The target is a NIPSNAP domain-containing protein from Pseudomonadota, possibly a single domain of it. The site is a largely helical surface with both charged and nonpolar side chains, and the binder is a nanobody.

Target sequence: MIIEKRTYTLHPGKTQEFLAIYEAEGLALHTKHLNMLGYFVSDIGPLNQVITMWGYKDMAERDELRAKLYAEPAWIAFGPKTTGYIQKMESMIMKPTSFSPIR

Starting nanobody: QWQLVESGGGLVQAGGSLRLSCTASGFTFSGRLMAWYRQTAGNEREWVAFILDESLIDYAKSVKGRFTISRDNAKNTVYLQMNSLKPEDTAVYYCATLELRYGFEAIAHWGQGTPVTVSS

In silico complex, binder last:
Amino acid sequence: MIIEKRTYTLHPGKTQEFLAIYEAEGLALHTKHLNMLGYFVSDIGPLNQVITMWGYKDMAERDELRAKLYAEPAWIAFGPKTTGYIQKMESMIMKPTSFSPIR
Amino acid sequence: QWQLVESGGGLVQAGGSLRLSCTASGFTFSGRLMAWYRQTAGNEREWVAFILDESLIDYAKSVKGRFTISRDNAKNTVYLQMNSLKPEDTAVYYCATLELRYGFEAIAHWGQGTPVTVSS
Repeated sequence: MIIEKRTYTLHPGKTQEFLAIYEAEGLALHTKHLNMLGYFVSDIGPLNQVITMWGYKDMAERDELRAKLYAEPAWIAFGPKTTGYIQKMESMIMKPTSFSPIR
Repeated sequence: QWQLVESGGGLVQAGGSLRLSCTASGFTFSGRLMAWYRQTAGNEREWVAFILDESLIDYAKSVKGRFTISRDNAKNTVYLQMNSLKPEDTAVYYCATLELRYGFEAIAHWGQGTPVTVSS
């Protein structure tokens, strides 16, 4: 399994509003196609971040499943509603260690 | 080269109307979601409306019933008809779209913006 960590830095004070829109309009479509391992907000440390983790068999499966997600008209329609909340997006593809509980 | 060019902004009295246009080039326009955003000084860009096709259109609560988004695929143009304008509609209006790149990463493309001023 590979794990994609996605970090969104949001504008100050916008995290609650972003999460509300995501839960109402994006979450069901997102999890229909992708394997959510975790969805977190920063509490202490770098502020205004949403940190998410997604599991895939390999990069080929990641590309296939994300293609299916972006074929959903409702997913495409959801995107514009949250784009203005995001200052920065980062992605990292990771391999779990043999002793990781998620592997 | 993806390009979006907004036009039609200007000064208008409260209660008046304006029609914004956004002409696209450098990509296949038909079937691609187009959106309008606006930005006031010191604030983040705020979503206003989007259109994919005639069956998939939505508006921000603050403009619903007053603004109408439309598109002309033959002209590669998206429009925003703004009626019953209020002073709080004063902003720079931006046209936007999404590019899906390798790995299905969505990249937002923005126009330069067209300023709209609504006087009381």

Every structure and every effect on binding described here comes from computation rather than experiment. Residues are numbered sequentially along each chain, not by an antibody scheme. Each trial makes mutations in the best nanobody so far, which we call the template.

At the start, the nanobody's CDR3 loop meets the target's R6, R62, R66, A67 and Y70. Its CDR1, CDR2 and framework cover the target's stretch from P73 to T83.

Does D58H+A106T make a stronger binder, a weaker one, or neither? A weaker one, by prediction. The binder's D58 forms a salt bridge with target K81, which a mostly neutral histidine is unlikely to keep, while its A106 only grazes the target. The variant cannot be placed reliably, so blaming the bridge is an inference.

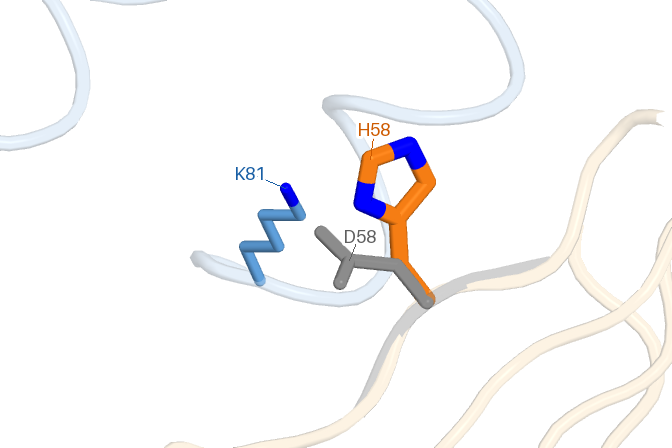
D58H beside target K81, overlaid on the template's pose, with the old side chain gray, the new one orange and the target blue. Each close-up shows one of several predicted models, with close polar atoms joined by dashes; only those that persist from model to model count as bonds in the text.

What's the binding outcome of D58H+L100M? A predicted reduction, again without a dependable structure. The binder's L100 rests against target Y70, and methionine is a more flexible substitute. Sharing D58H with the previous trial casts suspicion on the lost charge, though neither trial isolates it.

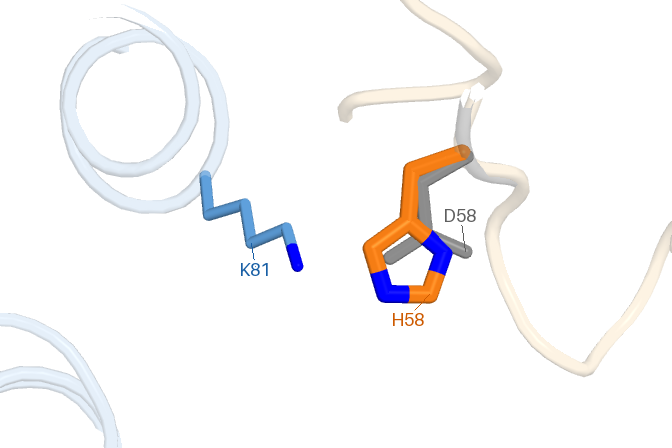
D58H and target K81, with this variant overlaid on the template's pose.

Does A106V+A108S impair binding? Yes, modelled binding is impaired. In the template, A106 brushes target Y70 and M89, and A108 brushes target T83. Such faint contacts do not explain the loss, and the new ones are uncertain.

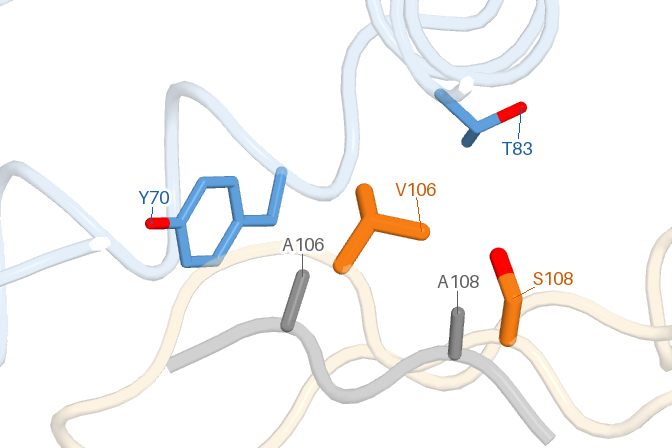
A106V+A108S with target Y70 and T83.

What does L33W+L56Y do to binding? It is expected to weaken it. The binder's L33 lies against target I76 and P80, and its L56 against target P73. Large rings may fit these nonpolar spots less well than leucines, but there is no trustworthy arrangement to inspect.

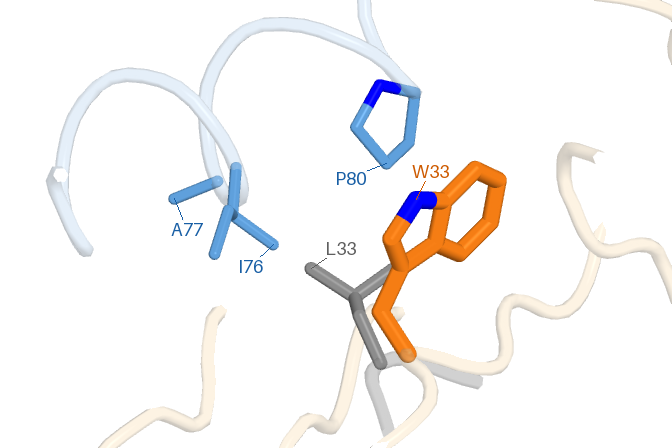
L33W with target I76, A77 and P80.

How does S55R+E105G affect affinity? Computed affinity decreases, and the binding geometry becomes uncertain. The binder's S55 has no lasting contact, but its E105 forms salt bridges with target R6 and R62. Glycine cannot pair with those arginines, making it the likelier cause.

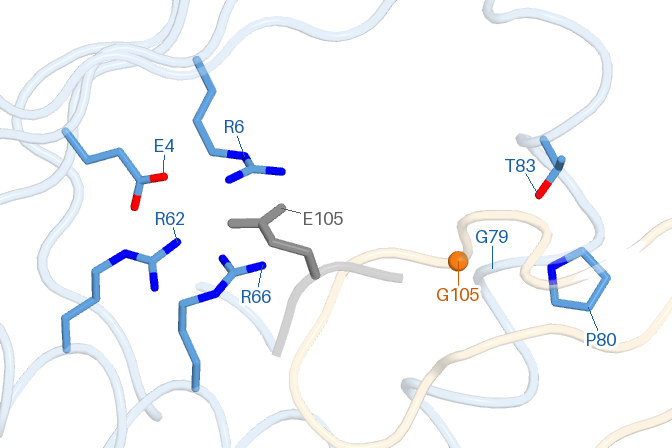
E105G overlaid on the template's pose, with target residues including R6, R62 and R66.

Is L56F+Y102N stronger, weaker or unchanged? Weaker, the prediction says. A ring replaces the binder's leucine against target P73, and asparagine replaces a tyrosine that just reaches target D63. With no settled structure, either mutation could be responsible.

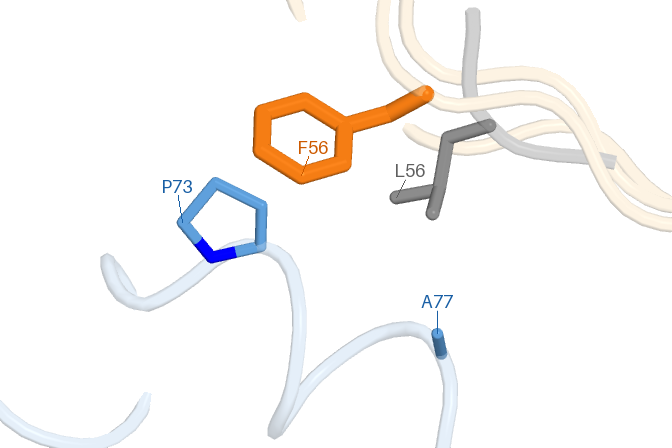
L56F with target P73 and A77.

What outcome follows from L56Y+G103Y? A reduction in modelled binding, so the starting design remains the template. The binder's G103 hydrogen-bonds through its backbone to target R62 and R66. Tyrosine might disturb those bonds, or a ring facing target P73 might again be the trouble; the variant's placement is too doubtful to tell.

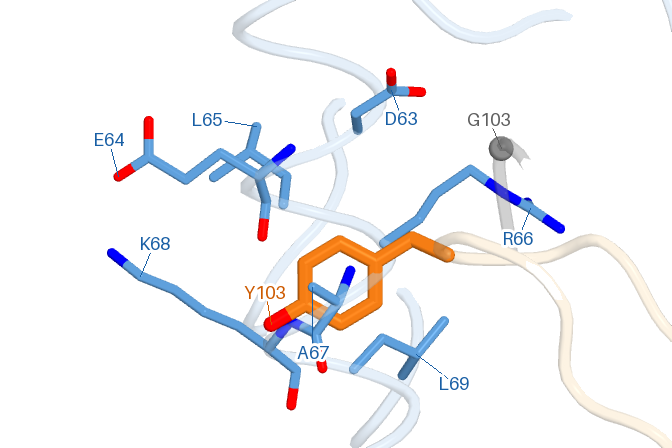
G103Y overlaid on the template's pose, with target D63 through L69.

Does G103R+F104Y impair binding? No, it greatly improves predicted binding, and the pair enters the template. The binder's R103 keeps the backbone hydrogen bond to target R62 and loses the one to R66. It also lies against target M59 and D63 and forms a salt bridge with D63.

The binder's Y104 retains phenylalanine's backbone bond to target R66 and its packing with R66 and A67, while trading Y70 for D63. Arginine's long stem and positive tip plausibly suit a methionine beside an aspartate, but the credit belongs to the pair.

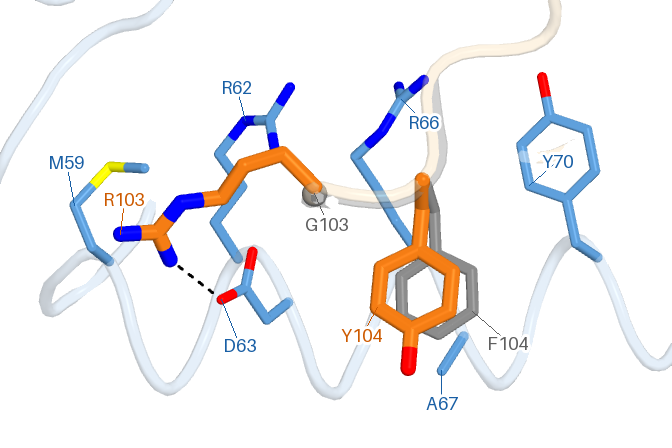
G103R+F104Y with target M59, R62, D63, R66, A67 and Y70.

What happens to affinity with E105W+A106W? It is predicted to fall sharply. In this template, E105 bridges to target R6, R62 and R66, and A106 sits against target Y70. Two tryptophans remove the charge and add considerable bulk, which may be why no clear binding mode emerges.

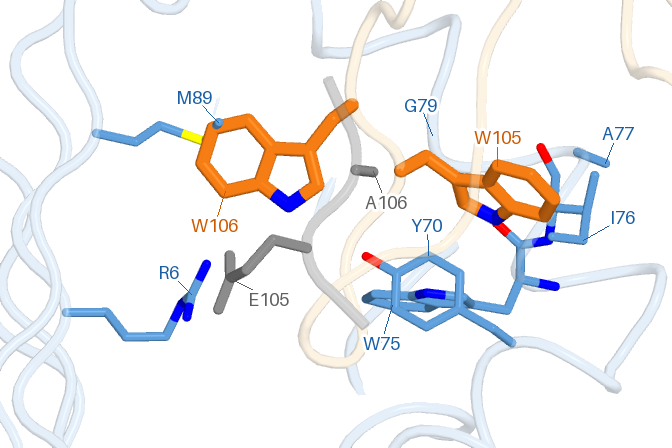
E105W+A106W overlaid on the template's pose, with target residues including R6, Y70 and I76.

Where does Y104F+E105R belong: stronger, weaker or unchanged? Much weaker, as modelled, with its contacts unresolved. Y104F simply restores the binder's starting residue, whereas E105R puts a positive charge where the target's arginines gather. That repulsion probably outweighs any relief from removing a glutamate near target E4.

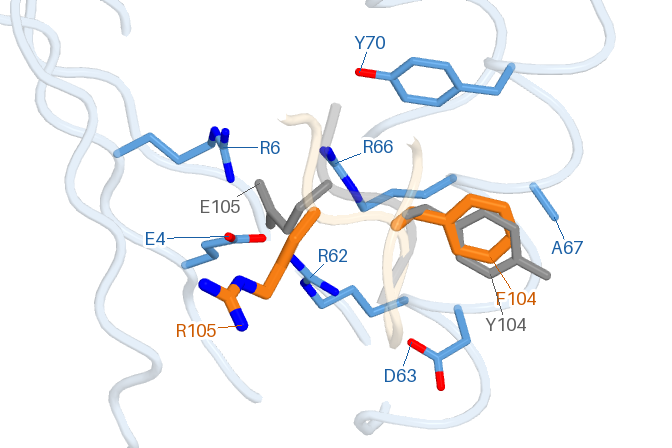
Y104F+E105R with target residues including E4, R6, R62 and R66.

What's the result of L100M+E105W? A large drop in expected binding, and no reliable placement. Methionine changes the side chain facing target Y70, while tryptophan removes the negative partner of the target's arginines. The missing salt bridges again offer the simplest explanation.

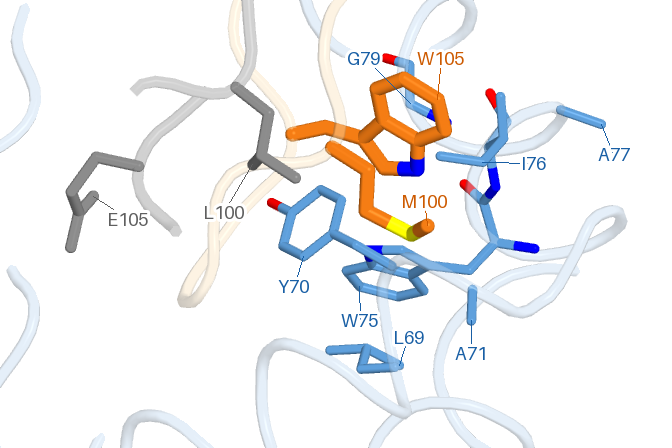
L100M+E105W overlaid on the template's pose, with target residues including Y70, W75 and I76.

Does F50R+L56I harm binding? Yes, severely, according to the prediction. The binder's F50 covers target A77 and P80, and its L56 touches target P73 and A77. A charge on this nonpolar patch is probably costly, and isoleucine's different branching may contribute, though the new contacts cannot be established.

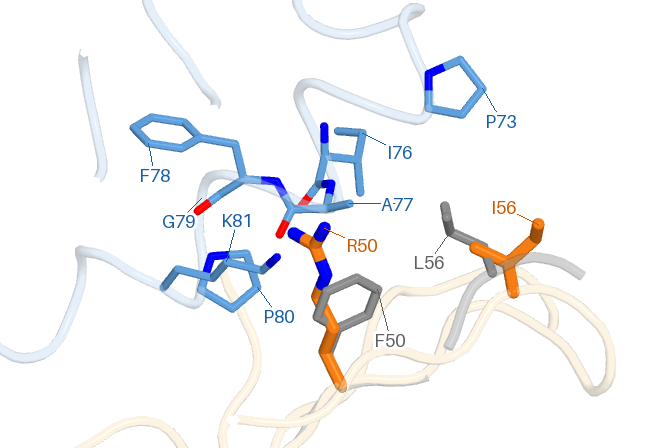
F50R+L56I overlaid on the template's pose, with target residues including P73, A77 and P80.

What does F50L+Y102D do to binding? It greatly enhances computed binding, and both mutations join the template. The binder's L50 packs against target A77 and P80 as phenylalanine does, and neither residue at binder position 102 holds a steady contact. Elsewhere, binder Y37 gains packing with target T83, while binder E44 loses its packing and salt bridge with target K14. The smaller leucine may let the framework settle differently, but the contacts do not explain so large a gain.

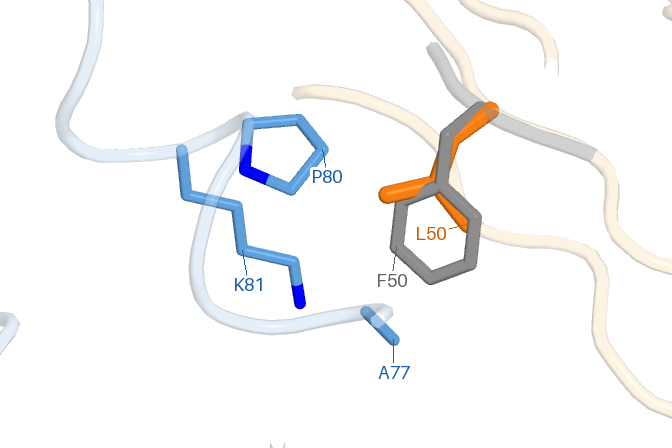
F50L with target A77, P80 and K81.

How does affinity respond to L50S+A106F? The prediction shows no discernible effect, so the template stays. The binder's S50 only skims target A77 and P80, while its F106 reaches target I76 as well as Y70.

Nearby, binder L52 and L98 gain contact with target I76 and G79, respectively, and binder E44 regains its bridge to target K14. Binder Y37 and L56 lose target T83 and A77, and binder D58 no longer sits near the like charge of target E25. Gains and losses may simply cancel.

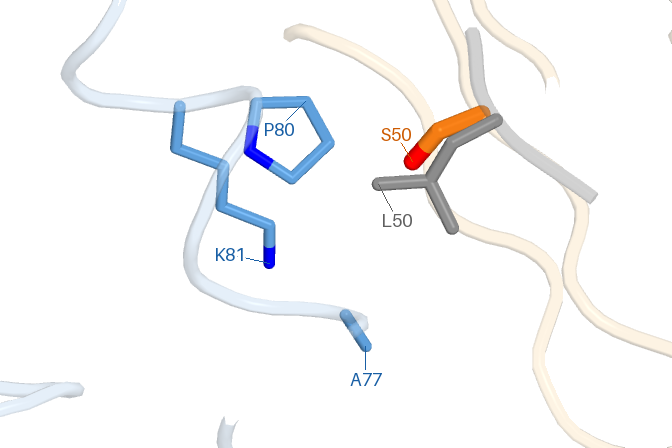
L50S with target A77, P80 and K81.

Does L33N+A106E bind more strongly, more weakly or just the same? Far more weakly, by prediction. The binder's L33 rests on target I76 and P80, and its A106 on target Y70. Both nonpolar side chains give way to polar ones that are costly to bury, a plausible cause even without a firm structure.

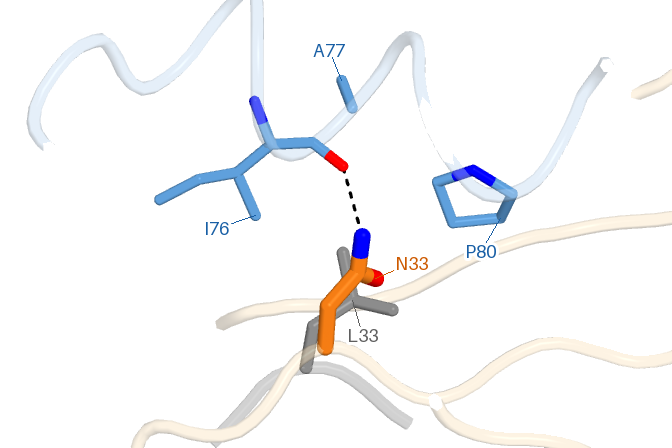
L33N with target I76, A77 and P80.

What's the binding outcome of L50F+E105W? A steep predicted reduction, with the nanobody's position left uncertain. Phenylalanine returns to the position facing target A77 and P80, undoing half of an earlier favorable pair, and tryptophan cannot form the salt bridges to target R6, R62 and R66. Both may contribute.

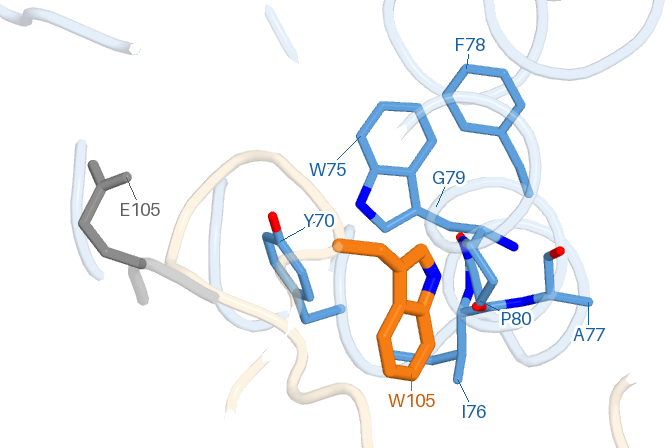
E105W overlaid on the template's pose, with target residues including Y70, I76 and P80.

The best design overall carries F50L+Y102D+G103R+F104Y. It is predicted to bind far better than the start, and its interface is modelled with confidence.

Final nanobody: QWQLVESGGGLVQAGGSLRLSCTASGFTFSGRLMAWYRQTAGNEREWVALILDESLIDYAKSVKGRFTISRDNAKNTVYLQMNSLKPEDTAVYYCATLELRDRYEAIAHWGQGTPVTVSS

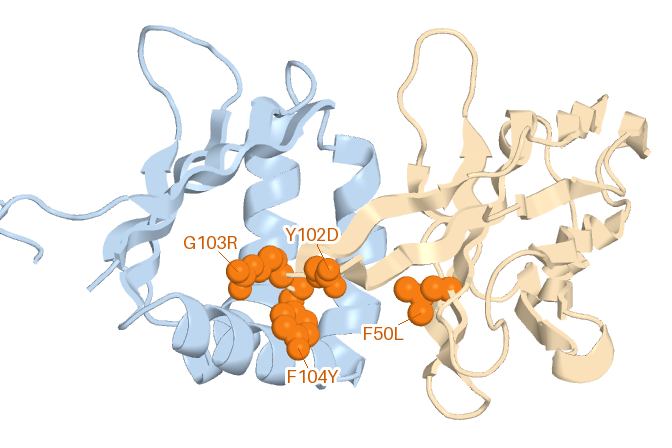
The final complex, with the target pale blue, the binder pale orange and side chains that differ from the start as orange spheres.

So what does this target want from a binder? The predictions favor complementary charges: binder E105 facing target R6, R62 and R66, binder R103 beside target D63, and probably binder D58 against target K81. They also favor an aromatic residue at binder position 104, lying along target R66 and A67. The binder's D102 belongs to a favorable pair but has no evident contact role.

Over the target's Y70, P73, I76, A77 and P80, the predictions favor moderate nonpolar side chains, with leucines at binder positions 33, 50, 56 and 100. Framework Y37, W47 and W110 add packing around target P80 to T83, though no trial tests them. Binder position 106 can remain alanine, and accepts phenylalanine at least alongside L50S.

Since every mutation comes paired, the warnings about the binder are inferences. The predictions argue against large rings at 33 or 56, asparagine at 33, charges at 50 or 106, histidine at 58 and, most consistently, replacing the glutamate at 105.